Student: The target is the TrpR like protein YerC/YecD, from the Parcubacteria group: MTNVSKVKTGSPDYKHASQELTQLISKLNKKTASVFINELFTESEKIMITKRFAAALLFNNNFSTYRTAIALGVSISTAQRIYKQYEAGQFDNLINCLSKKEKNEFVELIQDFILSKASSRARARFFNHALKIR

The starting design is an 88-residue minibinder: MLKELYEQAELVEDGFEQTQALTALDRIAASLKKQGIDPEEATLKEIYEAAKRETEKYKKKGLKQAADYLEDVAAVLKKAVEAEEAAQ

Predicted starting complex, target first:
Amino acid sequence: MTNVSKVKTGSPDYKHASQELTQLISKLNKKTASVFINELFTESEKIMITKRFAAALLFNNNFSTYRTAIALGVSISTAQRIYKQYEAGQFDNLINCLSKKEKNEFVELIQDFILSKASSRARARFFNHALKIR
Amino acid sequence: MLKELYEQAELVEDGFEQTQALTALDRIAASLKKQGIDPEEATLKEIYEAAKRETEKYKKKGLKQAADYLEDVAAVLKKAVEAEEAAQ
């Protein structure tokens, strides 16, 4: 009886279970999708999945790895790893499931967060400097 | 003018201040596009008006700190517009 995780993921029982999970996901609506996420994932897992999804969408909207790392509160190395996956096309089908409006709304949510994080004294320092160099 | 602001923002040393500045410029550019104005050709006055619109948008969302940031940006832009008009 083997207990190696790679062998388990390739087994017929794992593949069948994975297909059943996929079938369940295909049946979800807005209400039941929220229940699915909250019951299946820990808070830590929800945060991680959300940040990975967010990073893919930010890269699709031409954010740099540095800008993405700062926006999502992840390390540069984490952002770089996700960026390589994005560049390899690993998120293409997921991204294409969203309309342009849905993608824009998500990016805007992240922008709202970024703009809400600074003290007033530091916030406009760049603009004061940039616009006085005329 | 907006292109020059993006270029200057890229020089900001602090990563979070740079990210906020770039994000504010992105919101201004989006506001200009919504008004049918090409962001690459927007006048300083048009950029100022876009910053004002974004300020009001964030006030309506109840996001006070974001609104304050954009209000400060708009105030600096207003002074720049006034200086430009005085030089004409």

Where do they meet?

Tutor: The binder's second helix lies across target Arg67, Ile70, Ile114 and Leu115. With the first and fourth helices, it also covers the target's hydrophobic Phe126, Phe127 and Leu131, while the third helix faces its acidic Glu108 and Asp112. These structures and binding effects are predictions, so experiments might disagree. Each round mutates the reference, the best binder so far.

Student: What happens with Leu5 to Ile, Leu22 to Tyr and Ala24 to Asn?

Tutor: Computed binding goes down sharply. The original residues touch target Leu131, Arg67 and Phe127, respectively. Polar Asn may suit that aromatic neighbor poorly, but the mutant cannot be placed reliably on the target, so the cause is unclear.

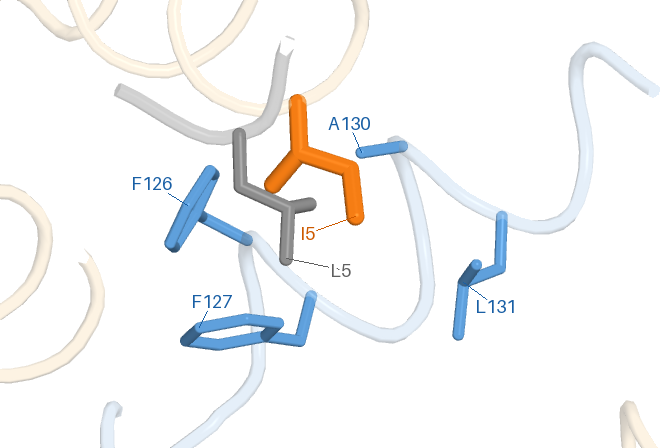
Leu5 to Ile, old side chain gray and new orange, with target Phe126, Phe127 and Leu131 in blue. Only one of the repeated predictions is pictured each time, with dashes for its possible hydrogen bonds; the text counts only contacts that most of the models share.

Student: And Lys57 to Arg, in the third helix?

Tutor: Computed binding holds about level. Either positive side chain forms a salt bridge with target Glu108, and the reference keeps Lys.

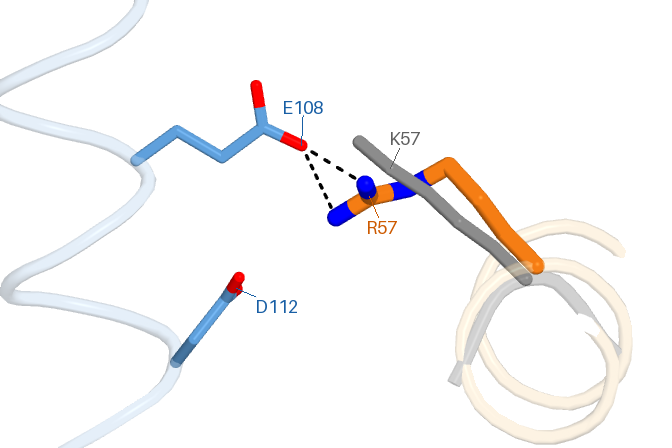
Lys57 to Arg, with target Glu108 and Asp112.

Student: What about Gln18 to Lys, Arg27 to Gln and Tyr58 to Thr?

Tutor: Together they send computed binding down. Gln27 gains a hydrogen bond to target Asp112 but gives up the salt bridge to Glu108. Thr58 loses the tyrosine's hydrogen bond to target Asp112 and its packing against Leu115, while Lys18 finds no lasting partner. Either loss could matter.

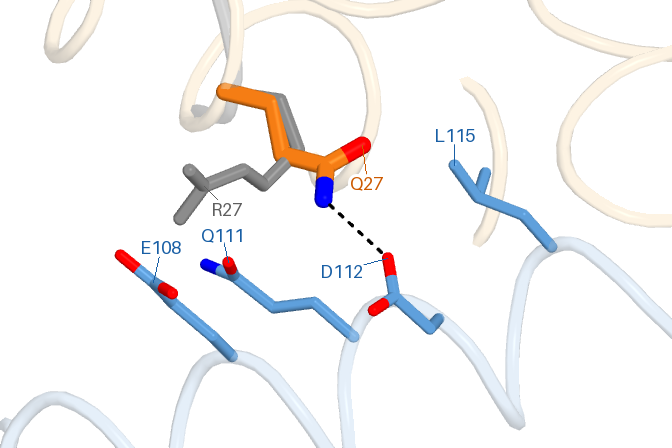
Arg27 to Gln, with target Glu108, Gln111 and Asp112.

Student: What does reversing a charge, Lys57 to Glu, do?

Tutor: It leaves computed binding about the same, and the reference stands. Binder positions 57 and 61 both lose their salt bridges to target Glu108, suggesting that those pairs contribute little.

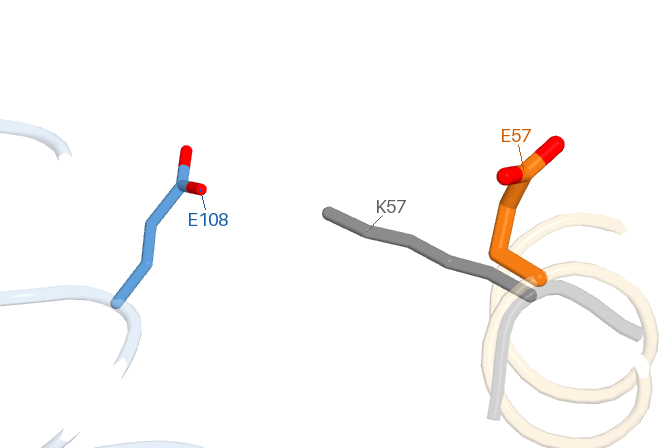
Lys57 to Glu, with target Glu108.

Student: And Lys61 to Arg, one turn along?

Tutor: Computed binding hardly moves, so Lys stays. Arg keeps the bridge to target Asp112, while the same two bridges to Glu108 disappear.

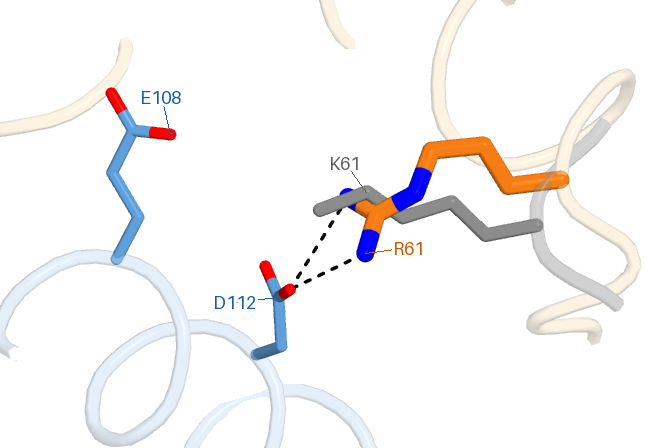
Lys61 to Arg, with target Glu108 and Asp112.

Student: How does Gln18 to Met, in the second helix, fare?

Tutor: Computed binding goes up. Gln only grazes target Tyr66, whereas Met packs against it, and a flexible, nonpolar side chain probably suits the ring better. Met18 joins the reference.

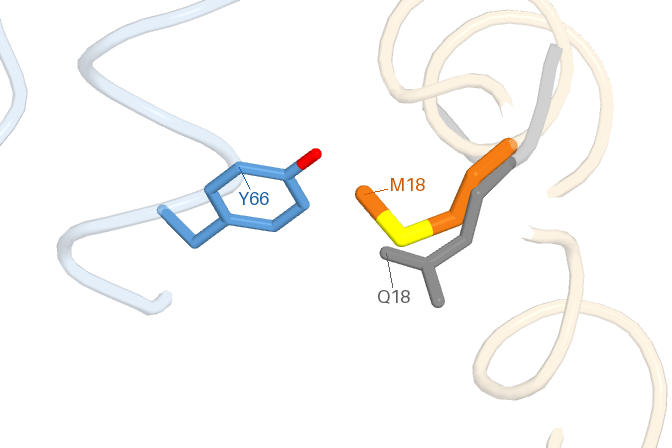
Gln18 to Met, with target Tyr66.

Student: What comes of Ala9 to Ile, Arg27 to Tyr and Tyr69 to Trp?

Tutor: This round takes computed binding down. Ile9 still touches target Phe126, and Trp69 adds contact with target Phe127 and a hydrogen bond to the Leu115 backbone. However, Tyr27 loses the salt bridge to target Glu108. That may outweigh the additions, though no mutation is isolated.

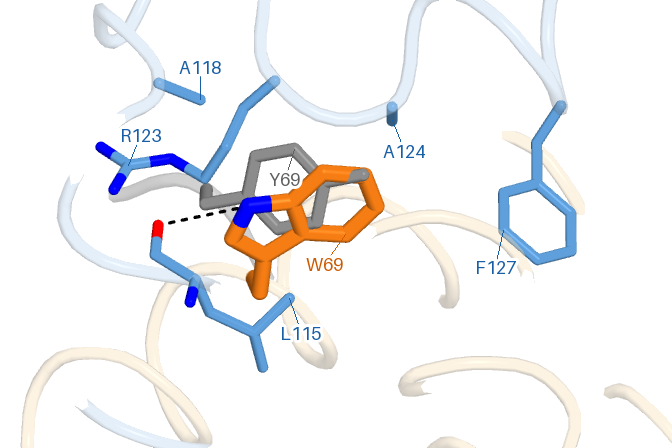
Tyr69 to Trp, with target Leu115, Ala118, Arg123 and Phe127.

Student: And Phe16 to Met, early in the second helix?

Tutor: Computed binding goes up, and Met16 is carried forward. Both side chains rest against target Lys117, so the contacts do not explain the gain.

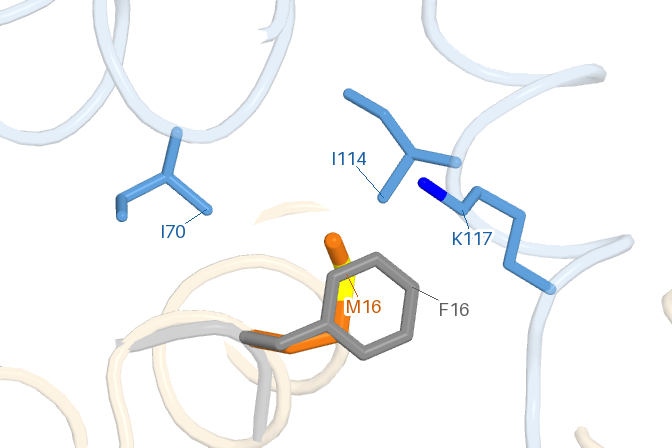
Phe16 to Met, with target Ile70, Ile114 and Lys117.

Student: What about Leu5 to Met, Ala24 to Gly and Leu63 to Phe?

Tutor: Down goes computed binding. Met5 and Phe63 keep their respective target partners, Leu131 and Asp112, but Gly24 loses alanine's contact with target Phe127. Glycine also tends to destabilize helices, making it a plausible but unproven cause.

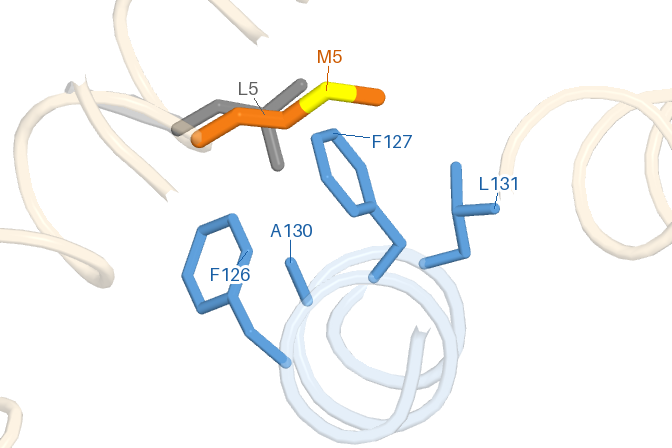
Leu5 to Met, with target Phe126 and Leu131.

Student: What follows from Thr19 to Val, Gln20 to Leu and Lys79 to Arg?

Tutor: Computed binding goes up, and all three enter the reference. Val19 keeps target Ile70 and Ile114 and adds Arg67 and Ala71. Leu20 trades a hydrogen bond to the target's Ile114 backbone for packing against Leu115. In the fourth helix, Arg79 still touches target Ile133 and adds a hydrogen bond to Asn128. Nonpolar side chains at 19 and 20 plausibly suit their largely hydrophobic patch, but the credit belongs to the set.

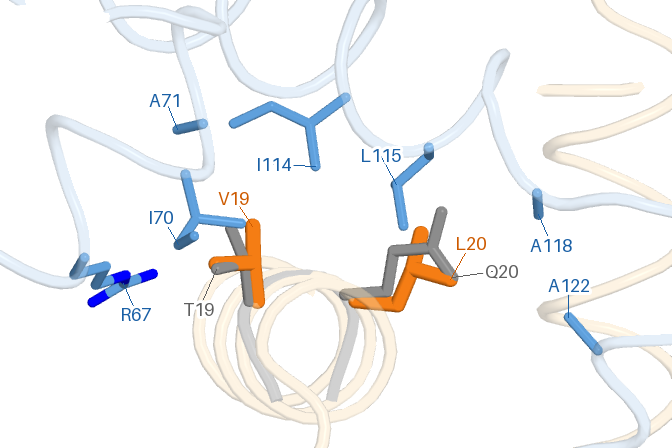
Thr19 to Val and Gln20 to Leu, with target Arg67, Ile70, Ile114 and Leu115.

Student: And Ala66 to Phe, in the binder's fourth helix?

Tutor: Computed binding goes down steeply. Either residue touches target Leu115, but with Phe, binder Val19 and Leu20 both lose target Ile114. The ring may wedge the surfaces apart.

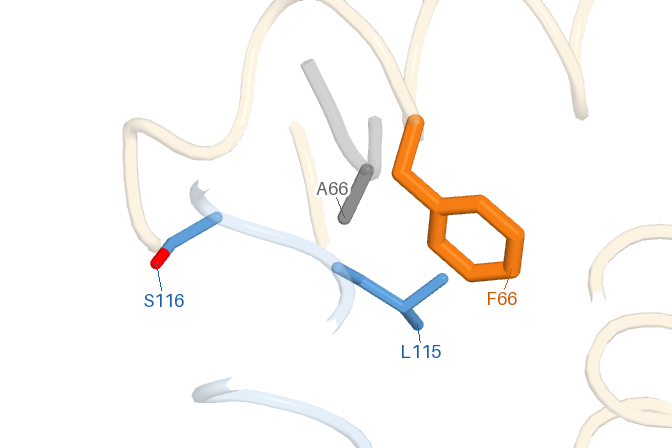
Ala66 to Phe, with target Leu115 and Ser116.

Student: What does Thr23 to Trp do, midway along the second helix?

Tutor: It drives computed binding far down. Thr fits against target Gln111, Ile114 and Leu115. Trp loses Ile114, as do binder Val19 and Leu20, which suggests too little room for its double ring.

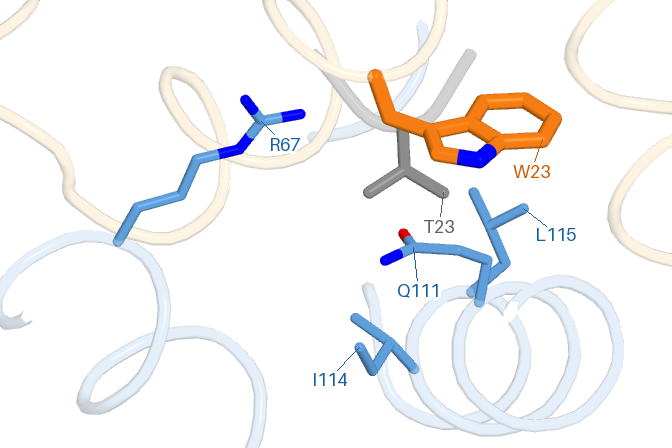
Thr23 to Trp, with target Gln111, Ile114 and Leu115.

Student: How about Lys61 to Arg, Leu63 to Phe and Tyr69 to Lys?

Tutor: Computed binding goes down a long way. Tyr69 packs against target Leu115 and Ala118, whereas Lys69 puts a positive charge near target Arg123. Phe63 retains only a glancing contact with target Asp112. Arg61 keeps both salt bridges and makes little difference alone in the earlier round, so suspicion falls on the other two.

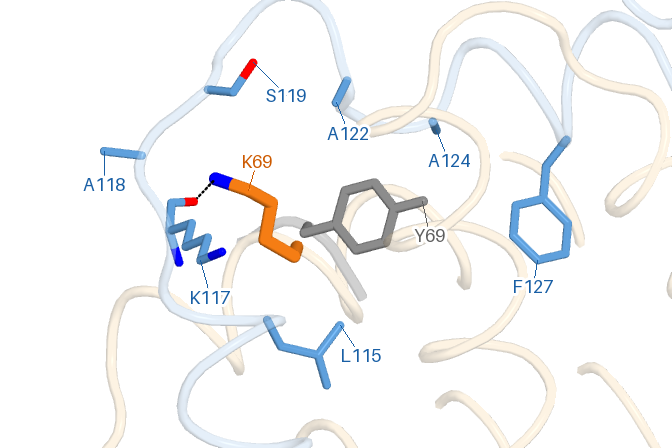
Tyr69 to Lys, with target Leu115, Ala118 and Phe127.

Student: And Glu13 to Phe, in the loop after the first helix?

Tutor: That brings computed binding down. Glu just brushes target Tyr66, while Phe settles against target Arg125 and Phe126. Binder Leu5 and Val12 lose their contacts with Phe126, so the new ring may merely displace existing packing.

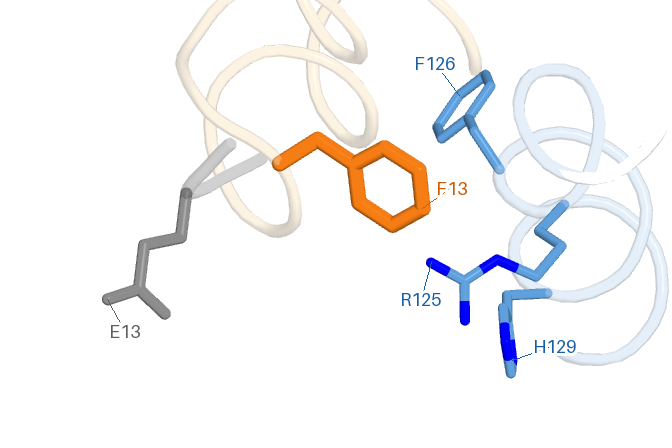
Glu13 to Phe, with target Arg125 and Phe126.

Student: What happens with Leu20 to Ala, Leu25 to Ser and Arg27 to Lys?

Tutor: Computed binding goes down heavily. Ala20 scarcely reaches the leucine's target partners, Ile114, Leu115 and Ala118, and Ser25 loses target Phe127. Lys27 keeps the hydrogen bond to target Gln111 but, despite its charge, loses the Glu108 bridge. Each loss could contribute.

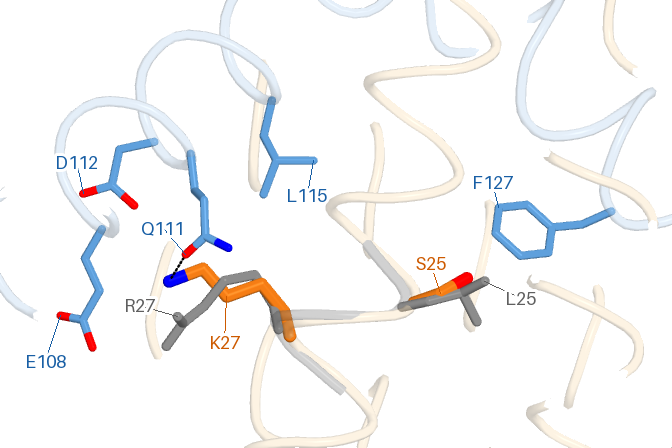
Arg27 to Lys and Leu25 to Ser, with target Glu108, Gln111 and Phe127.

Student: And Ala21 to Tyr, in the second helix?

Tutor: With Tyr, computed binding goes down. It keeps alanine's contact with target Phe126, reaches Arg123 and hydrogen-bonds to the Ala122 backbone. Yet binder Glu17 loses its hydrogen bond to the target's Phe126 backbone, and binder Leu5 and Leu20 lose target Phe126 and Leu115, respectively. The added bulk seems to unsettle its neighbors.

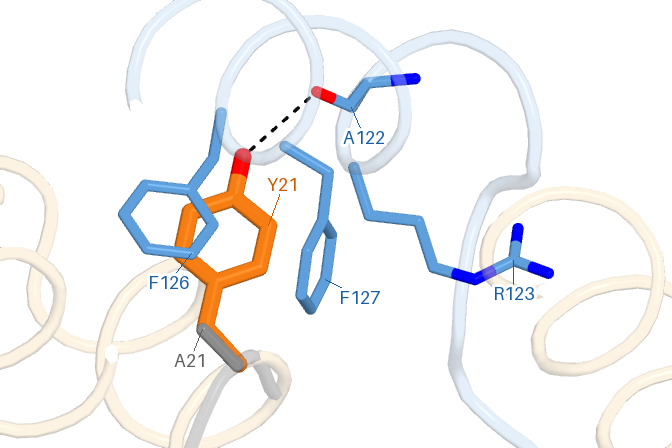
Ala21 to Tyr, with target Ala122, Arg123 and Phe126.

Student: Which design comes out best overall?

Tutor: The one carrying Phe16 to Met, Gln18 to Met, Thr19 to Val, Gln20 to Leu and Lys79 to Arg, with computed binding far above the start: MLKELYEQAELVEDGMEMVLALTALDRIAASLKKQGIDPEEATLKEIYEAAKRETEKYKKKGLKQAADYLEDVAAVLKRAVEAEEAAQ

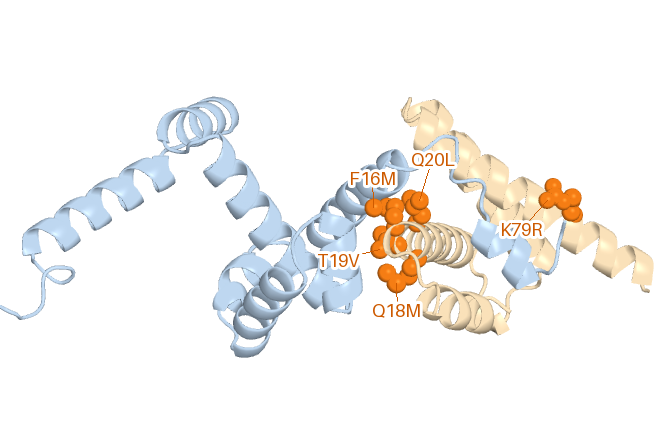
The final complex, target pale blue and binder pale orange, with mutated side chains as orange spheres.

Student: So what does this target want from a binder?

Tutor: The predictions favor a nonpolar face on the second helix: Met16 against target Lys117, Met18 against target Tyr66, and Val19 and Leu20 across target Ile70, Ile114 and Leu115. That last pair is supported only together with Arg79. They also favor keeping binder Ala24 and Leu25 on target Phe127, Arg27 bridging to target Glu108, and Tyr58 and Tyr69 around target Leu115, although this evidence comes from combined mutations. Binder positions 57 and 61 tolerate the single substitutions tried.

Binder positions 21, 23 and 66 appear to need small side chains. The predictions argue against large rings there or at 13, and probably against a positive charge near target Arg123. A new contact can come at the expense of established packing, so check what its neighbors lose.